# A minibinder against ribosomal protein bL9

Target, large ribosomal subunit protein bL9: MDVILKTDIKGLGYKNDLVTVKSGYGRNYLIPQGFAVLATTSNKRILEENIKQAAHKAEKIKTEAEELAAKIEGIKLEIKAKIGDSGKIFGKVTTLQISDALAEKGVEVDRKKIAISSPVTGAGEYVAEVDLHREVKTEVKFEVVAE

Starting binder, 67 residues: GEELERHLAAFREQFERELENGQPPPTEADVWGFAHRYADDDEEFDRATRELLELWRYLNEEARRRQ

Co-folded model of the target and the binder:
């Protein structure tokens, strides 16, 4: 079945994308949750009108995401963690910690938009991926240090 | 079938790996997305979703007990 996304959905698409999904996915999850609407002729026309009317807003949103990406690329975060005698981390480094650390640097990023690129096993330097916009992806560097 | 069993195993491995790496565990939304990506048709999707949701609930309960 064809649906129009009302929100970004990881692994499927972004808001206002027209996507084909399994019928059970659309009927039993996406539509009831309000995450999508059926791609009827009427809803496609509404989508086209909304995109047309929001063209300047869409460009501004992309530009703001690009500016945010530039700020993030200039930042190196410090994440404190307990390091055991073996040099291994005790506990876990989470996307919430990265989100909070970014907020302390004046950058607001939803933890859902952050993914840690490789396993954090000990002290050292790592990167997290940040998905700010359909066309704007960036990385933030963070160092894991002993408390 | 056997294909579904492989996908269930793959999902379990991903769930465990994300927890080990300090990632938030997969959400219900991730389960629906996983089933959508691997299933070839609506019948396979419906079966896979039912099994994956059950596995996901079990894995979350297990993970909560270890925390």
């Amino acid at each position: 079945m064809d649906v129009i996304l009302k929100t970004d959905i990881k692994g499927l698409g972004y808001k206002n994308d027209l996507v084909t999904v399994k019928s059970g996915y659309g009927r039993n999850y996406l539509i009831p949750q309000g995450f999508a609407v059926l791609a009827t002729t009427s809803n496609k026309r509404i989508l086209e009108e909304n995109i047309k009317q929001a063209a300047h807003k869409a460009e501004k949103i992309k530009t703001e995401a690009e500016e945010l990406a530039a700020k993030i690329e200039g930042i190196k975060l410090e994440i404190k963690a307990k390091i055991g005698d073996s040099g291994k981390i005790f506990g876990k480094v989470t996307t919430l910690q990265i989100s909070d650390a970014l907020a302390e640097k004046g950058v607001e990023v939803d933890r859902k938009k952050i993914a840690i690129s490789s396993p954090v096993t000990g002290a050292g330097e790592y990167v997290a991926e940040v998905d700010l916009h359909r066309e704007v992806k960036t990385e933030v560097k963070f160092e894991v240090v002993a408390e | 079938g056997e294909e579904l069993e492989r996908h269930l195993a793959a999902f379990r491995e991903q769930f465990e790996r994300e927890l080990e790496n300090g990632q938030p565990p997969p959400t219900e939304a991730d389960v629906w997305g996983f089933a959508h990506r691997y299933a070839d048709d609506d019948e396979e999707f419906d079966r896979a979703t039912r099994e994956l949701l059950e596995l996901w609930r079990y894995l979350n309960e297990e993970a909560r007990r270890r925390q």

The starting site centres on target V21 through Y29. From binder helix 2, E28 rests on target Y29, W32 on Y25, N28 and Y29, and H36 on V21, K22 and Y25. From helix 3, D42 meets target S23, and F45 covers K22, G24 and Y25.

None of these binders has been made or assayed; structures and binding effects alike are computed. Each mutant is built on the best design so far, called the reference.

## A39Y

Predicted affinity following A39Y turns out lower. This loop position keeps its backbone hydrogen bond to target K22, and binder A29 gains one to target Y29, but D42 stops packing against target S23. The tyrosine may unsettle the start of helix 3.

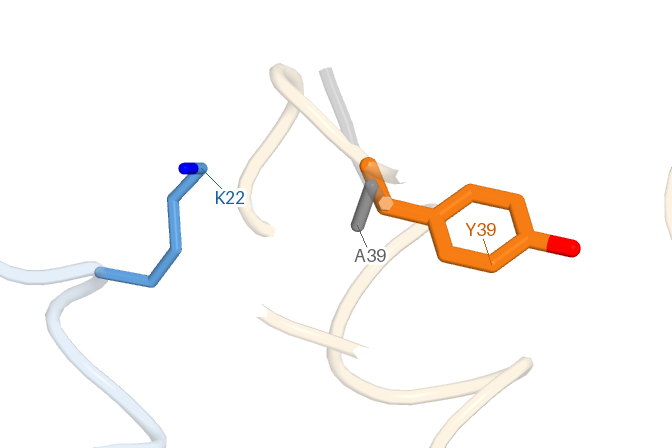
A39Y beside target K22, with the old side chain gray, the new one orange and the target blue. Dashes in these pictures mark polar contacts in a single prediction; a bond that most other predictions lack is treated as absent in the text.

## D40E

If D40E is introduced, binding is expected to stay about the same. Either acid only grazes target K22, so the extra length appears to add nothing. D40 stays.

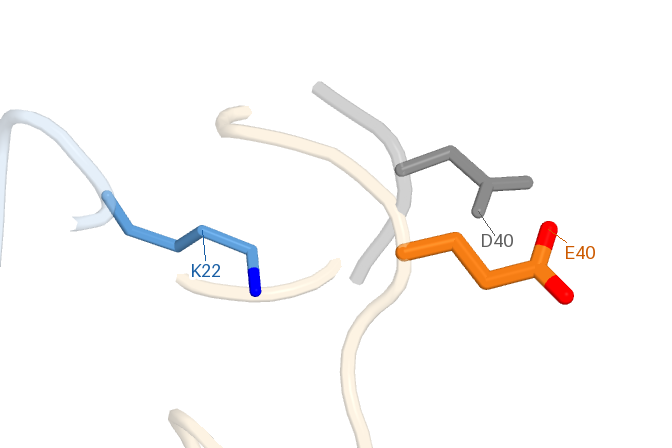
D40E beside target K22.

## F45V

The computed affinity conferred by F45V trails the reference's by a wide margin. The mutant cannot be placed reliably on the target. Valine is probably too short to replace the ring lying across target K22, G24 and Y25.

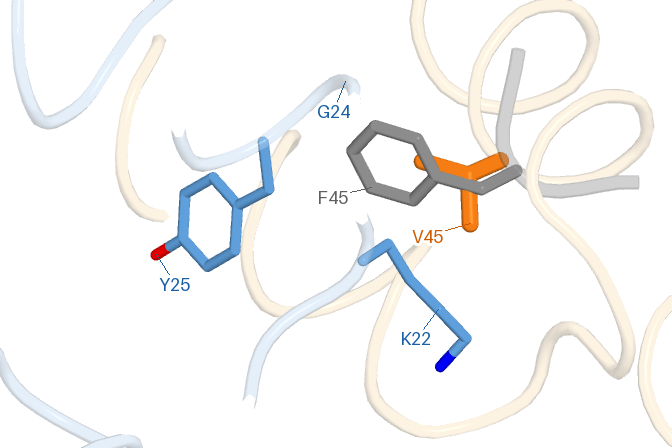
F45V overlaid on the reference pose, with target K22, G24 and Y25.

## L19R+A39L+D42F

The L19R+A39L+D42F mutant is predicted to bind far worse, and has no dependable pose. Phenylalanine cannot make D42's hydrogen bonds to target S23, a plausible cause, though the other two changes may contribute.

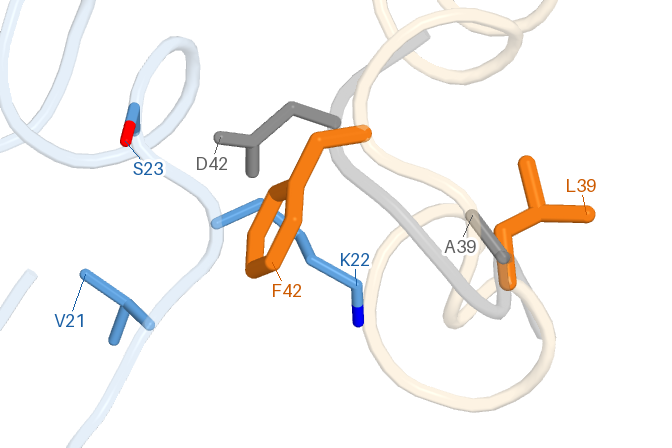
D42F and A39L overlaid on the reference pose, with target V21, K22 and S23.

## H36V

Modelled affinity after H36V comes out far lower, with the binding geometry uncertain. Histidine lies against target V21, K22 and Y25, and its backbone bonds to K22. Short, β-branched valine may fit both this surface and its own helix poorly.

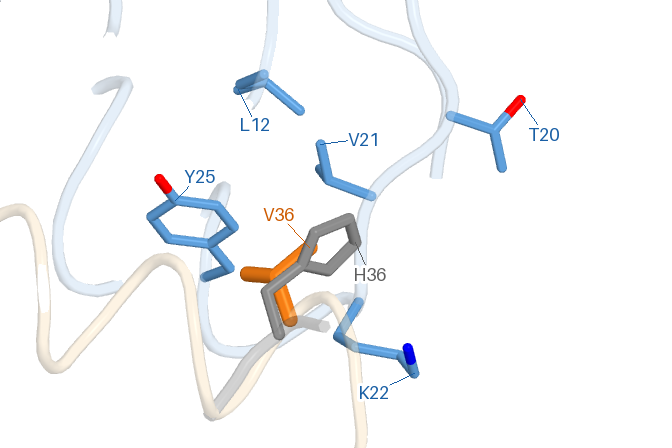
H36V overlaid on the reference pose, with target V21, K22 and Y25.

## L19Q+D42T+F45D

With L19Q+D42T+F45D introduced, predicted binding weakens sharply, and no convincing complex forms. Binder L19 has no steady contact to lose. Likelier causes are the altered partner for target S23 and a charge replacing the ring against target Y25.

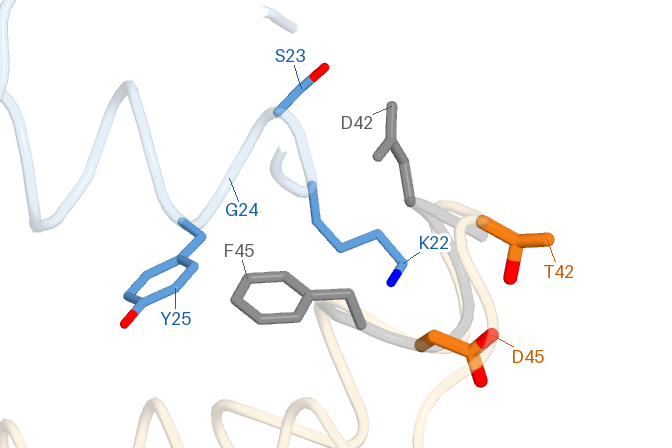
D42T and F45D overlaid on the reference pose, with target K22 through Y25.

## N21L+Q23N+P24E

The predicted affinity conferred by N21L+Q23N+P24E exceeds that of the reference. The old residues at most brush the target. Now L21 lies on target S118 and P119, while N23 packs against T95, A115 and I116 and hydrogen-bonds to the I116 backbone. E24 leans on target R111 and forms a salt bridge with K112. Unchanged G22 also gains a backbone-to-backbone bond with target T95.

Together the changes engage a second patch, apparently by matching leucine to nonpolar surface, an amide to exposed backbone and an acid to basic residues. This mutant becomes the reference.

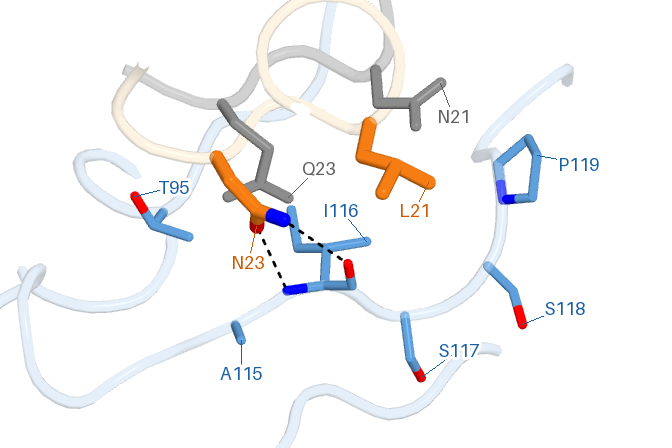
Q23N and N21L with target T95 and A115 through P119.

## A29Q+R37K+A39S

The A29Q+R37K+A39S mutant binds worse in the prediction. Q29 keeps target Y29 and adds I9, K37 loses a faint contact with target G11, and S39 retains the backbone bond to target K22. As with A39Y, binder D42 no longer packs against target S23, hinting that replacing A39 disturbs it.

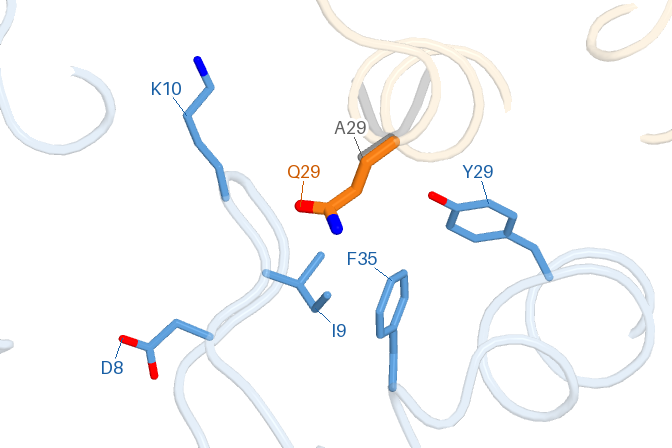
A29Q with target I9, Y29 and their neighbours.

## R17E+L21M+N23L

Computed affinity following R17E+L21M+N23L is far lower, and the pose is unresolved. Leucine lacks the amide that bonds to target I116, and the other changes alter residues facing target S117 through P119. Their shares cannot be separated.

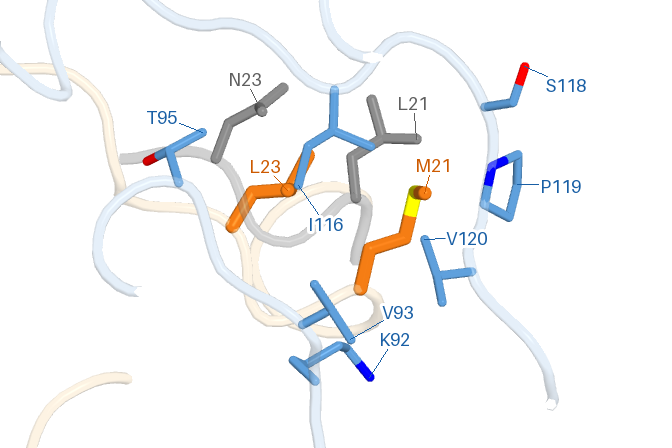
L21M and N23L overlaid on the reference pose, with target T95, I116, S118 and P119.

## N23L+D30N+F45R

If N23L+D30N+F45R is introduced, binding is expected to weaken greatly. No reliable pose emerges. Both patches probably suffer, since the amide facing target I116 and the ring facing target Y25 disappear together. Binder D30 only skims target K10 in the reference.

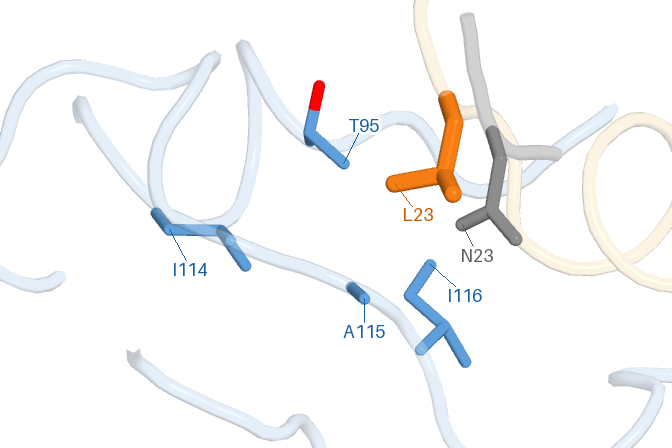
N23L with target T95, I114, A115 and I116.

## A29P+G33A+H36N

The modelled affinity of A29P+G33A+H36N surpasses the reference's. N36 keeps histidine's hydrogen bonds to target K22 and its packing on V21 and Y25, though it stops packing against K22. P29 loosens contact with target Y29, while A33 lightly touches target K10 and G11 as well as Y25.

These contacts do not explain the gain. Proline near the start of helix 2 and alanine replacing glycine within it may steady the helix. All three changes carry forward.

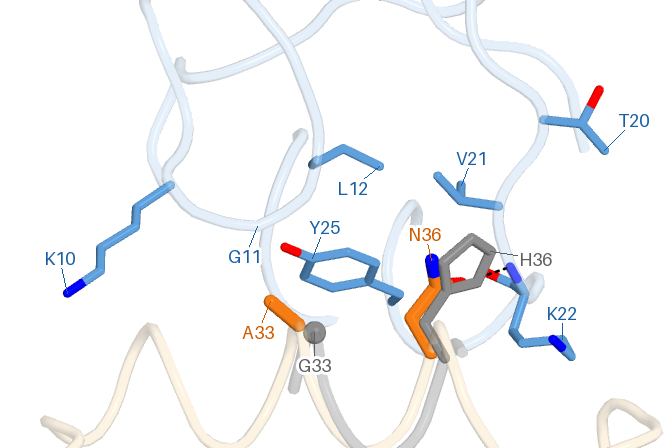
H36N and G33A with target K10, G11, V21, K22 and Y25.

## R50P

The R50P mutant is predicted to bind better. Neither residue makes steady contact with the target, and proline usually disrupts helices, so the reason for this gain in helix 3 is unclear. P50 joins the reference.

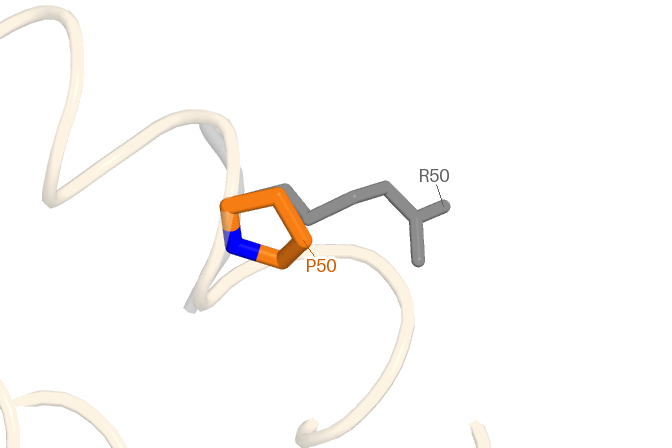
R50P, with no target residue close enough to draw.

## N23Y+T27K+F45W

Predicted affinity after N23Y+T27K+F45W turns out far lower, with no trustworthy pose. Larger rings may crowd both patches, and K27 brings a positive charge near target K112. Any of these could be responsible.

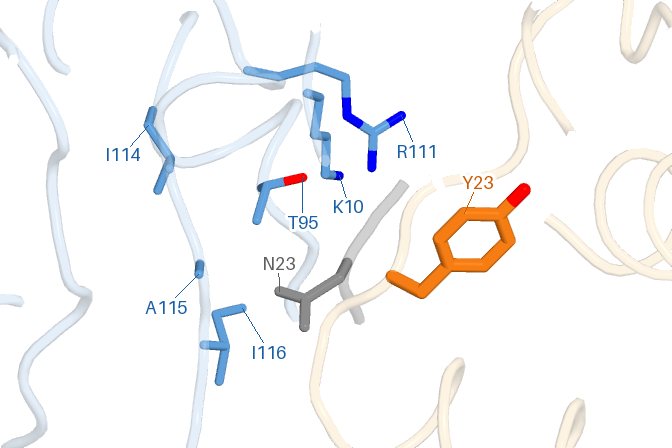
N23Y overlaid on the reference pose, with target T95, A115 and I116.

## G22S+N23S+R37F

Introducing G22S+N23S+R37F weakens computed binding severely. S22 loses the backbone bond to target T95, and S23 leaves target T95, A115 and I116 for K92. E24 switches its salt bridge from target K112 to R111, and F37 loses arginine's bond to the target G11 backbone. The loop seems to shift, perhaps because its fit depends on glycine's flexibility and asparagine's reach.

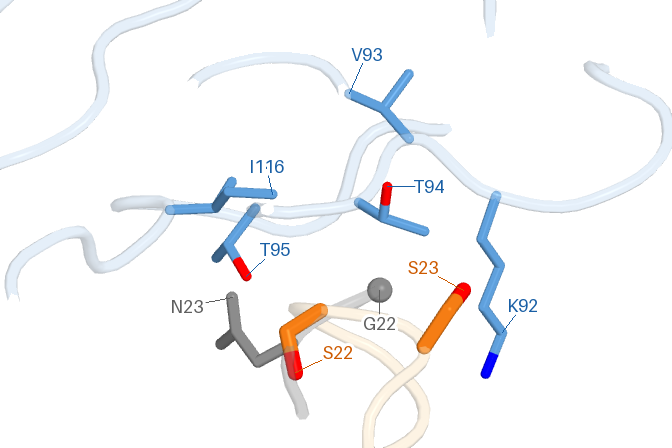
N23S and G22S with target K92 through T95 and I116, the old binder overlaid on the new pose.

## L19Y+G22N+F45L

The expected affinity of L19Y+G22N+F45L falls far below the reference's. N22 bonds to the target I116 backbone in place of N23, which also gives up target T95 and A115 for K92. Glycine's bond to target T95 is gone, again suggesting a displaced loop. L45 keeps target K22 and G24 but misses Y25, while position 19 still only grazes target K92.

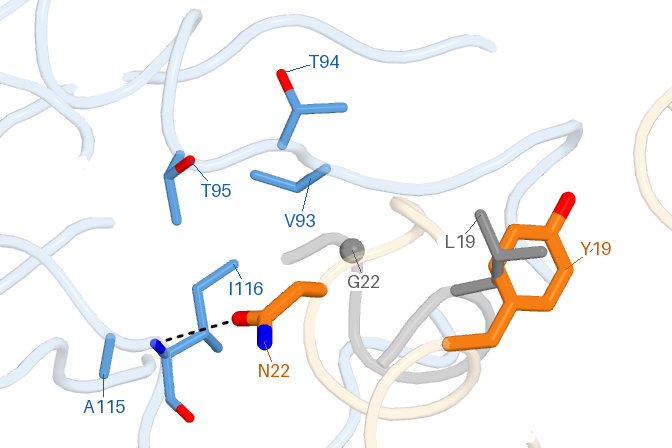
G22N and L19Y with target V93 through T95, A115 and I116.

## D41F+D42T+D46N

The D41F+D42T+D46N mutant binds far worse as modelled. T42 loses aspartate's packing and its hydrogen bonds to the side chain and backbone of target S23, while positions 41 and 46 remain peripheral. Those bonds probably matter, although removing three acids near target K22 may also reduce attraction.

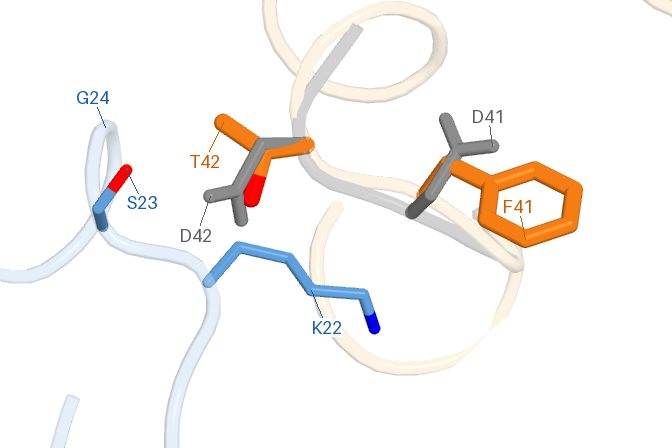
D42T and D41F with target K22, S23 and G24.

## R37L

Predicted affinity following R37L is essentially unchanged. Leucine gives up the hydrogen bond to the target G11 backbone, which suggests that this bond contributes little. The reference keeps R37.

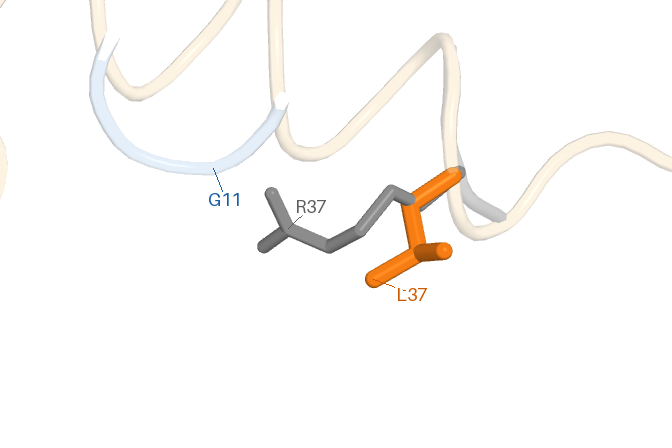
R37L beside target G11.

## L19E+E24W+N36F

If L19E+E24W+N36F is introduced, binding is expected to drop steeply. W24 still lies on target R111 and K112 but cannot form the salt bridge. F36 adds packing on target L12 and K22 yet loses the side-chain bond to the K22 backbone. E19 stays marginal beside target K92. Added bulk seems a poor substitute for the polar pairings.

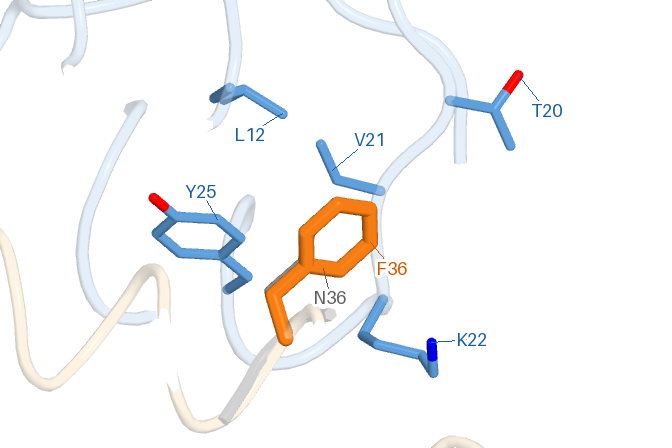
N36F with target L12, V21, K22 and Y25.

## The final design

The best design carries N21L+Q23N+P24E+A29P+G33A+H36N+R50P. It is predicted to bind far better than the start, with a confidently modelled interface.

Final sequence: GEELERHLAAFREQFERELELGNEPPTEPDVWAFANRYADDDEEFDRATPELLELWRYLNEEARRRQ

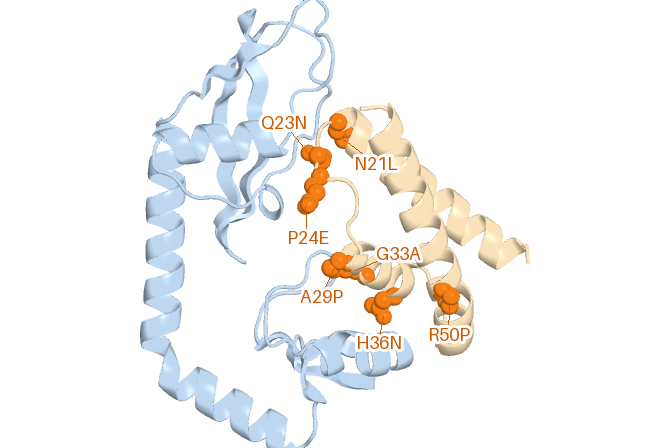
The final complex, with the target pale blue, the binder pale orange and changed side chains as orange spheres.

## What the predictions favor

At target V21 through Y29, the predictions favor aromatic packing from binder F45 and W32, although W32 is never varied. They also favor an aspartate at 42 for target S23, alanine at 39, and a compact polar side chain at 36 that bonds to the target K22 backbone.

At the second patch, they favor leucine at 21 against target S118 and P119, glycine at 22 beside T95, asparagine at 23 for the I116 backbone, and an acid at 24 for K112. This evidence comes from combined changes, as does the support for binder P29 and A33. P50 helps on its own, without an evident contact.

The changes to avoid are valine at 36 or 45, tyrosine at 39, and combinations that replace binder G22, N23, E24, D42 or F45. Positions 40 and 37 tolerate the single changes tried.